Designing a minibinder against the arginine repressor

The binder covered a patch of the arginine repressor where a helix lies beside a sheet. The strands offered mostly aliphatic side chains, nearby loops added aromatic rings, and the helix carried a phenylalanine and charges of both signs. The 86-residue starting design laid its first two helices across this surface. Every structure and binding effect described here was computed, and none was measured.

Target sequence: MSQDAALDGHILNIVQTEKIAEQIDLQNSLKVRGYTIPQATLSRRLKKLKIAKIGGTYQVVDYNVPNLPLVLNLQVSDYGLIVLHTHPGNANSLAFFIDRKFVSFSFQPIQNSGILGTIAGDDTVLLIVKSKEQLKHVIQLLYDEFPYLKK

Starting binder: SPEDDEIAENIAEALLKTGKKRLEIYGRQGFSEKELEAVYRVYDKLFEVIFEIFAGTGDRAKLSPIFRRPRREFRRYFRRFLRRNS

Predicted complex (target, then binder):
């Protein structure tokens, strides 16, 4: 949808996966991801996203505001399982979101997404792909849904 | 390997917990018995699929009980769950 939503996703991912001490470091990380933005714009986005400097690094300080499920990273295991990491306590809500969008329970029109189902721990979601041949397709669907995971 | 067996055990336990939680959530959302059976069948199938993934590179005899026990527990849970929601 909007470039603002994609930009915000990248900012959230960076501050939660990298140790960012200065706004210039955040600007540089965004530039690597294809976003060149003025400092004033970045400052407004940080305030909106409830990101503040705590103990020398930028951190999200208020997770109580409703957000889209945040995926910290995507990995593929040697077994061909897709692994999505979340903040502690968020795995079930992410898995539920994926279930509702991509996993058919036979009472809705079947979308052939290639995702058979999900397993959720506390901070980890495992996606079970129908076959290894569909793995690349499923990863692309996840990048389309969570574009900030592309590096 | 022993590390792979431990990973498999953790996944099987997580799958059981996930399946139970999904049935409870969808039950509270008013899913019919037929819809809840469809949810159950998806998660029941996942035990088999994940077992086969690990069995392809591991010791089938060691892996079988790791998935079979929680799968059986999930089946018992589903039967109790349906009685509560009937």
């Amino acid at each position: 949808m909007s470039q603002d939503a994609a930009l915000d996703g990248h900012i959230l991912n960076i501050v939660q996966t990298e140790k960012i001490a200065e706004q210039i470091d955040l600007q540089n990380s965004l530039k690597v991801r294809g976003y060149t933005i003025p400092q004033a714009t970045l400052s407004r986005r940080l305030k909106k996203l409830k990101i503040a400097k705590i103990g020398g690094t930028y951190q999200v300080v208020d997770y109580n505001v409703p957000n889209l499920p945040l995926v910290l990273n995507l990995q593929v295991s040697d077994y061909g399982l897709i692994v999505l990491h979340t903040h502690p306590g968020n795995a079930n809500s992410l898995a539920f979101f994926i279930d509702r969008k991509f996993v058919s329970f036979s009472f809705q029109p079947i979308q052939n997404s290639g995702i058979l189902g999900t397993i959720a721990g506390d901070d980890t979601v495992l996606l079970i792909v129908k076959s290894k041949e569909q793995l690349k397709h499923v990863i692309q669907l996840l990048y389309d849904e969570f574009p900030y995971l592309k590096k | 390997s022993p590390e792979d067996d431990e990973i498999a055990e953790n996944i099987a336990e997580a799958l059981l917990k996930t399946g139970k939680k999904r049935l409870e959530i969808y039950g509270r959302q008013g899913f019919s018995e037929k819809e809840l059976e469809a949810v159950y069948r998806v998660y029941d199938k996942l035990f088999e699929v994940i077992f086969e993934i690990f069995a392809g590179t591991g010791d089938r005899a060691k892996l079988s009980p790791i998935f079979r026990r929680p799968r059986r527990e999930f089946r018992r849970y589903f039967r109790r769950f349906l009685r509560r929601n009937s």

A script chose the edits, two per variant. Each variant was built on and compared with the working design, the best one so far. Because edits came in pairs, neither could take sole credit or blame.

The first variant, Y26F with I53E, ranked far worse. The binder's Tyr26 had rested against target Phe96 and Arg100, and its Ile53 against target Tyr79. The variant could not be placed on the target with confidence, so it was unclear whether the missing hydroxyl or the charge at a hydrophobic contact mattered more.

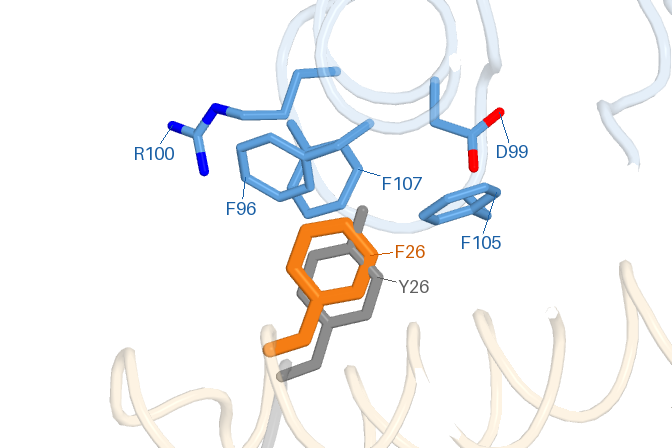
Y26F near target Phe96, Asp99 and Arg100, with the old side chain gray, the new one orange and target residues blue. In every panel, a dashed line is a polar contact in that particular model; the discussion ignores those that don't recur across predictions.

With K21N and E35V, computed binding went down. The binder's Lys21 had lain against target Asn92, which asparagine only grazed, and valine gave up Glu35's contact with target Phe107. Both replacements were shorter and probably lacked the reach.

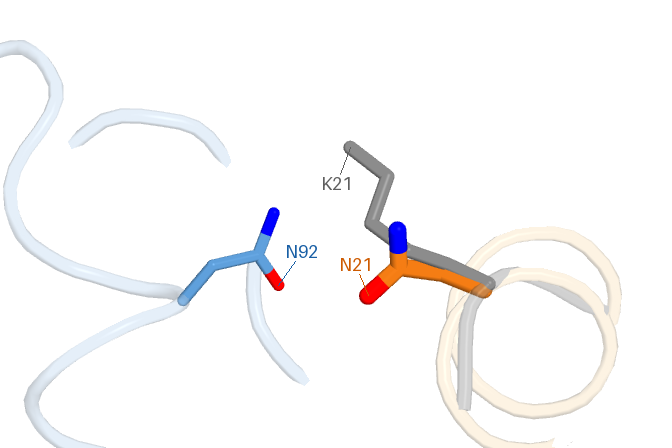
K21N beside target Asn92, with the old binder overlaid on the new pose.

Y26M and Q29M were inferior by the score. On the binder's first helix, Met26 kept target Phe96 but let go of Arg100, while Met29 settled against target Val61 and Phe96. Binder Arg22 lost its hydrogen bond to target Thr118. A flexible chain may have been a poor substitute for the broad tyrosine ring.

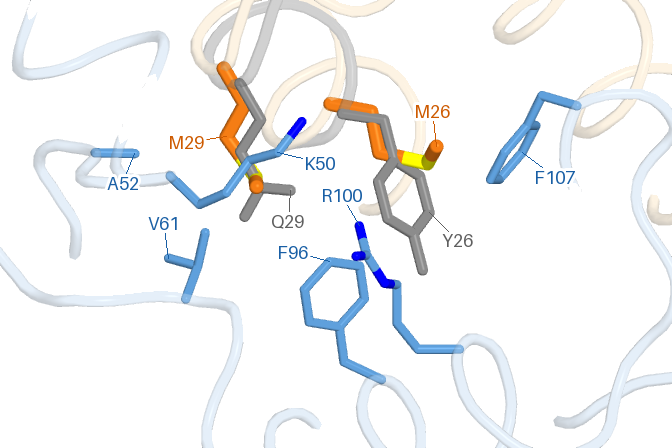
Y26M and Q29M near target Val61, Phe96 and Arg100.

On the second helix, A38L with V42Y ranked worse. Binder Leu38 hardly met the target. Where Val42 had touched only target Phe105, tyrosine also reached Val103, Phe107, Leu116 and Gly117 and hydrogen-bonded to the Leu116 backbone. But binder Tyr26 lost target Arg100 and Arg22 lost target Thr118, suggesting that the bulk disturbed the fit nearby.

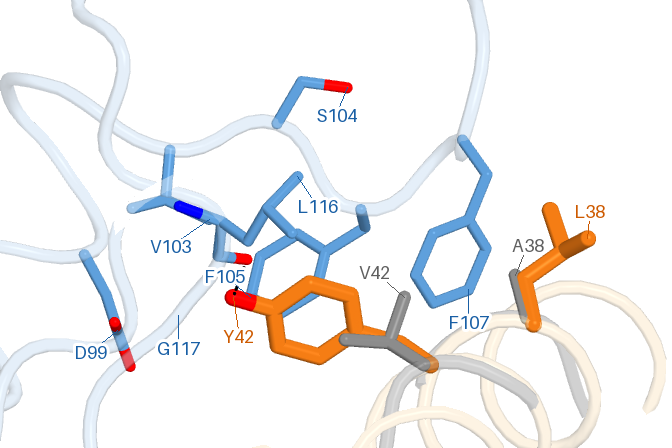
V42Y and A38L among target Val103, Phe105, Phe107 and Leu116.

Computed binding went up with I25Q and Q29E. Both binder positions had only skimmed the target helix. Now Gln25 lay against target Phe96, and Glu29 formed a salt bridge with target Arg100, a plausible gain from pairing opposite charges. Binder Arg22 also traded its hydrogen bond to target Thr118 for bonding to Asn92. This became the working design.

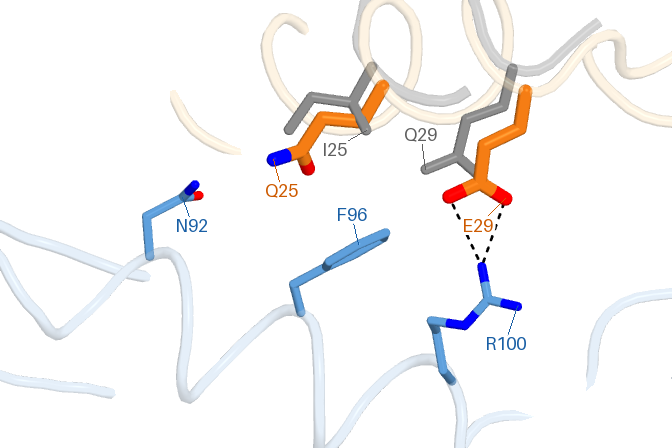
Q29E and I25Q beside target Asn92, Phe96 and Arg100.

The variant carrying E29Y and F54L ranked worse. Binder Tyr29 exchanged the salt bridge for packing against target Tyr63 and Phe96. Leu54 still touched target Tyr79, as phenylalanine had, but binder Asp4 lost its hydrogen bond to that residue. Either lost polar interaction could have contributed.

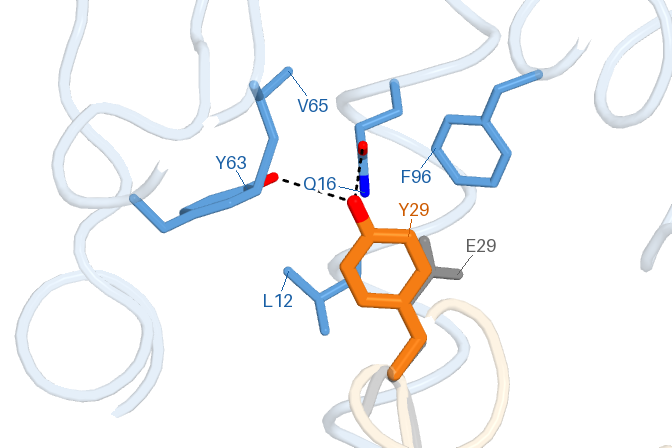
E29Y near target Tyr63 and Phe96.

F31A together with G56P proved superior by the score. Trimming Phe31, in the loop between the binder's helices, removed a contact with target Phe107, and position 56 made no lasting contact as glycine or proline. Elsewhere, binder Asp4 gained packing on target Tyr79, Glu29 on Phe96, and Tyr43 a hydrogen bond to the target's Thr118 backbone. The benefit was presumably indirect, and both edits were kept.

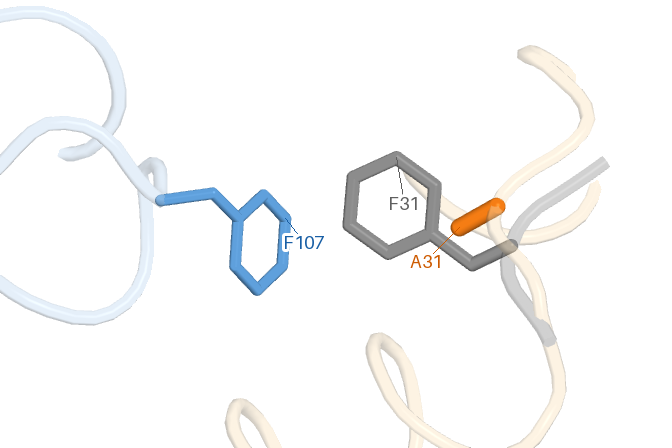
F31A beside target Phe107.

E35F and V49A sent computed binding down. Binder position 35 switched from target Phe107 to Phe105, and Ala49 only brushed target Leu116, which valine had packed against. The smaller side chain probably left that hydrophobic spot less well covered.

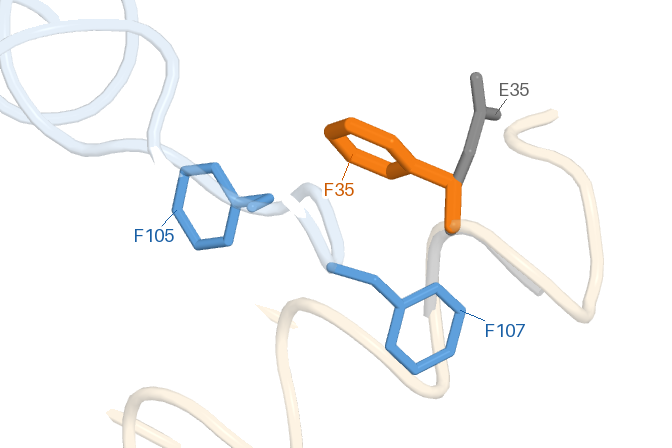
E35F near target Phe105 and Phe107.

V42R with F54P ranked far worse. Binder Arg42 left target Phe105 for a salt bridge with Asp99 and contacts with Val103 and the Ser104 backbone. Pro54 nearly lost target Tyr79, while binder Asp4 came away from Tyr79 and Ile11 from target Leu126. Proline may have distorted the helix and loosened that end of the interface.

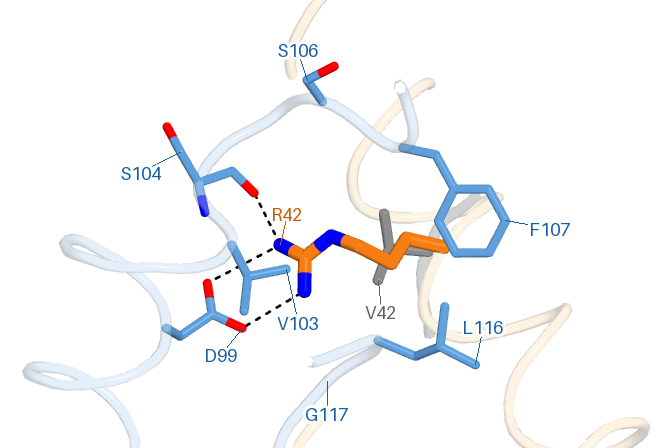
V42R near target Asp99, Val103 and Ser104.

The score was essentially unchanged by Q25M and E35L. Binder Met25 lay on target Phe96 as glutamine had, and Leu35 kept target Phe107 while adding Phe105. Extra hydrophobic character brought no net gain, and the working design stayed.

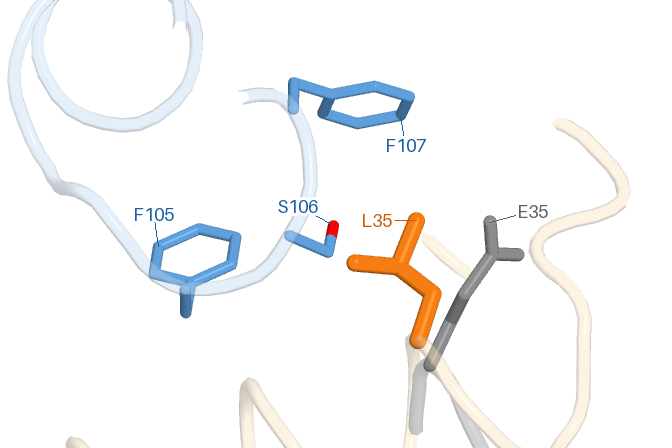
E35L beside target Phe105 and Phe107.

Computed binding dropped sharply with V39Y and V42Y. Binder Tyr39 touched only target Phe105, like the valine before it, and Tyr42 again spread to target Val103 and Leu116. Binder Tyr26 once more lost target Arg100, and Tyr43 lost a hydrogen bond to target Thr118. The neighboring rings seemed to crowd a region that valines had filled adequately.

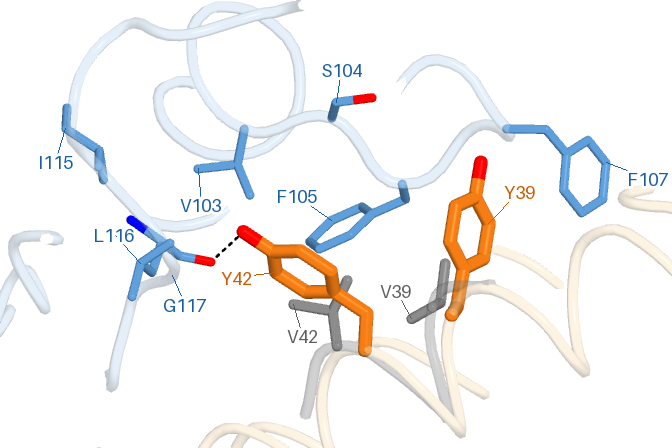
V42Y and V39Y near target Val103, Phe105 and Leu116.

G27F and I50L ranked better and joined the working design. Binder position 27 had no stable target contact before or after, and Leu50 sat on target Ile128 just as isoleucine had. The contacts did not explain the gain, though both replacements generally suit helices better than the residues they displaced.

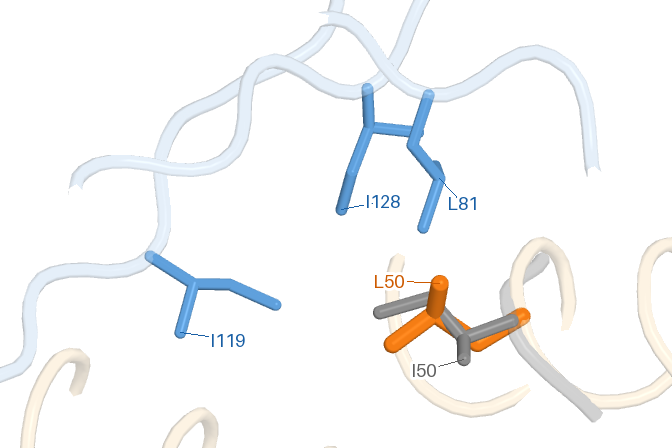
I50L near target Leu81, Ile119 and Ile128.

D4I with A38I was inferior by the score. Binder Ile38 made firmer contact with target Phe105 than alanine had, but Ile4 could not replace Asp4's hydrogen bond to target Tyr79. The added packing may not have made up for that loss.

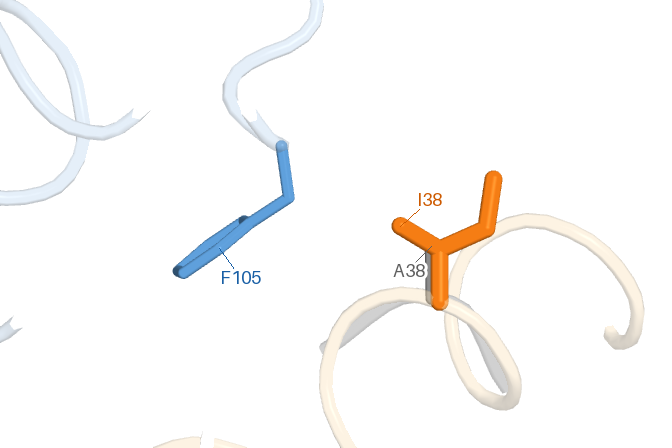
A38I beside target Phe105.

A large fall in computed binding followed R22S and V42L. Binder Arg22 had packed against target Phe96, paired with Asp99 and hydrogen-bonded to Thr118, whereas serine scarcely reached Asp99. Leu42 kept target Phe105, but binder Tyr43 lost its bonds to target Thr118. Dismantling this polar network was a likely cost.

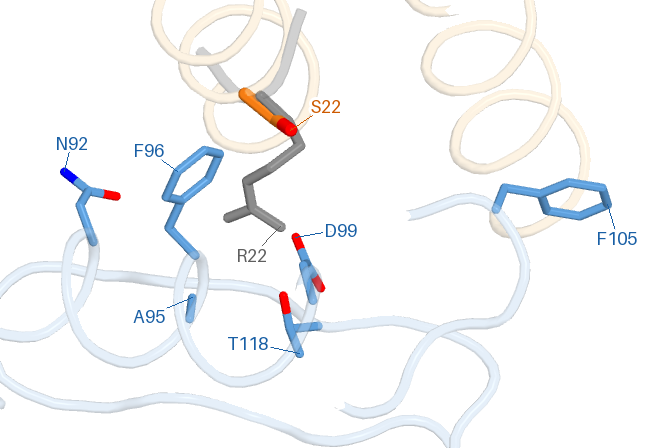
R22S near target Phe96, Asp99 and Thr118.

A14V and Y43K also ranked far worse. Binder Val14 pressed on target Ile119, which alanine had only grazed. Lys43 formed a salt bridge with target Asp99 and kept tyrosine's bond to the Thr118 backbone, but lost Phe105. The whole binder shifted, pulling its Thr18 off target Ile119 and Ala120. Crowding at 14, or a second positive charge beside binder Arg22, might have caused the move.

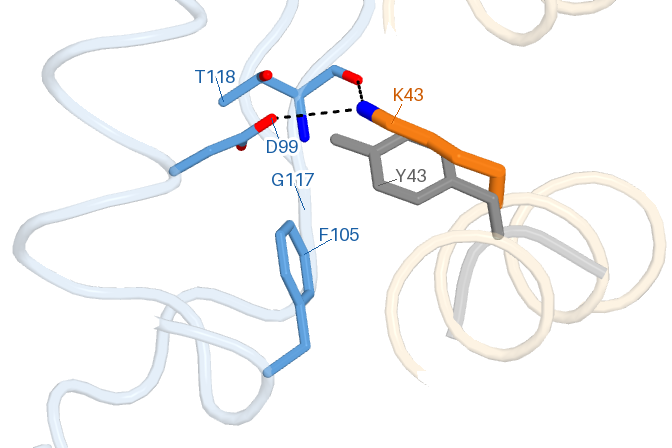
Y43K near target Asp99, Phe105 and Thr118.

Computed binding held about level with L15F and E29R. Binder Phe15 added target Ile128 to leucine's contact with Ile119. Arg29 packed on target Phe96 and Arg100, putting like charges together where the salt bridge had been. Either the effects offset each other or the bridge mattered little.

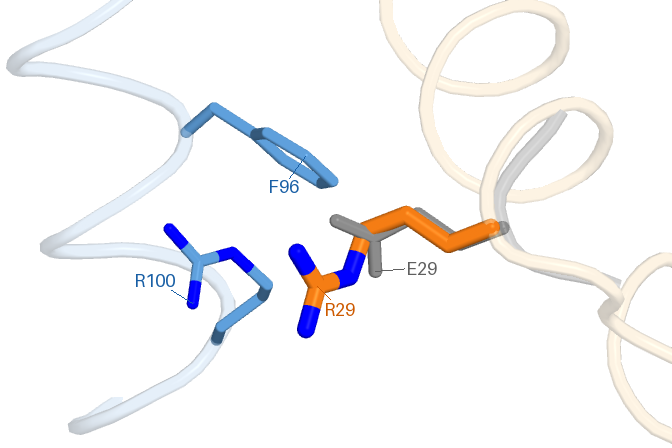
E29R beside target Phe96 and Arg100.

E29N with Y43A likewise ranked about the same. Binder Asn29 kept target Phe96 without the salt bridge, and Ala43 gave up all of tyrosine's contacts with target Asp99, Phe105 and Thr118. Binder Ala38 gained packing on Phe105, but that hardly explained the tolerance. The earlier drop with lysine was therefore unlikely to reflect the loss of tyrosine alone.

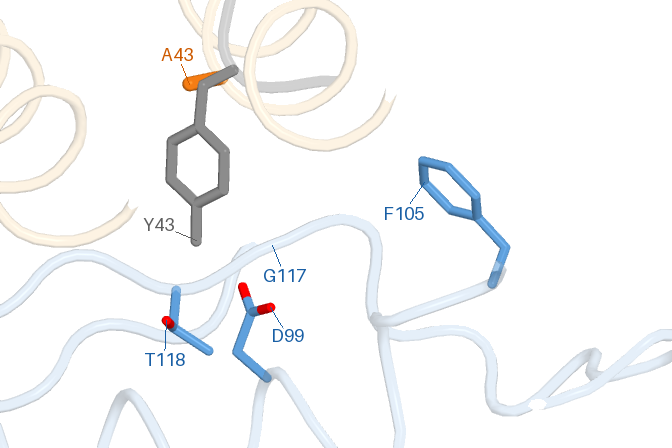
Y43A near target Asp99, Phe105 and Thr118.

A14L and Q25D made little difference to the score. Binder Leu14 only skimmed target Ile119, Ala120 and Gly121, so a larger residue could be accommodated there. Asp25 stayed on target Phe96 and added a hydrogen bond to Asn92, without net benefit. The working design was retained.

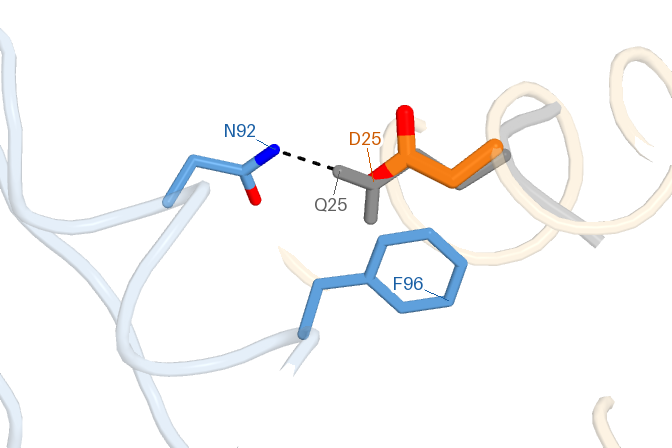
Q25D beside target Asn92 and Phe96.

Y26V and L50F were far inferior by the score. Binder Tyr26 had by now spanned target Phe96, Arg100, Phe105 and Phe107, and valine kept only Phe96. Phe50 reached beyond target Ile128 to Leu81 and Ile119, but binder Asp4 lost target Tyr79 and Ile11 lost Leu126. One edit probably left a gap while the other wedged the surfaces apart.

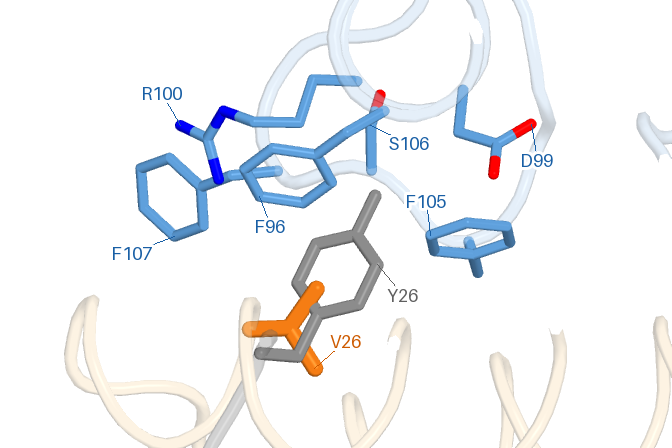
Y26V near target Phe96, Arg100, Phe105 and Phe107.

The best design carried I25Q, G27F, Q29E, F31A, I50L and G56P. It ranked far better than the start, and its interface was predicted with confidence.

Final binder: SPEDDEIAENIAEALLKTGKKRLEQYFREGASEKELEAVYRVYDKLFEVLFEIFAPTGDRAKLSPIFRRPRREFRRYFRRFLRRNS

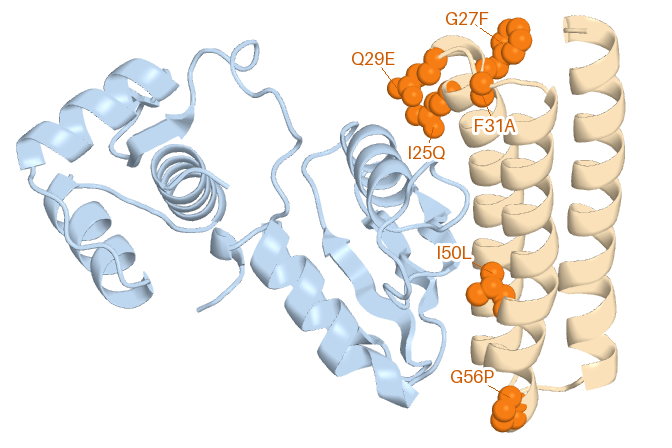
The final complex, with the target pale blue, the binder pale orange and side chains changed from the start as orange spheres.

Within the limits of paired edits, the predictions favored keeping binder Arg22 against target Asp99 and Thr118, and Tyr26 across target Phe96, Arg100 and the loop phenylalanines. Along the target's sheet, they favored aliphatic side chains at binder positions 11, 46, 49 and 50, with leucine or phenylalanine at 15 and Thr18 beside target Ile119. Around target Tyr79, they favored a hydrogen-bonding Asp4 and hydrophobic Ile53 and Phe54. Against target Phe105, compact valines at binder positions 39 and 42 fared best.

Binder positions 25 and 29, facing target Phe96, accepted several chemistries, and neither the Glu29 salt bridge nor the Tyr43 contacts appeared indispensable. The predictions argued against enlarging binder position 42, shrinking 22 or 26, and placing lysine at 43, glutamate at 53 or proline at 54. Above all, they disfavored new contacts that came at the expense of the fit elsewhere.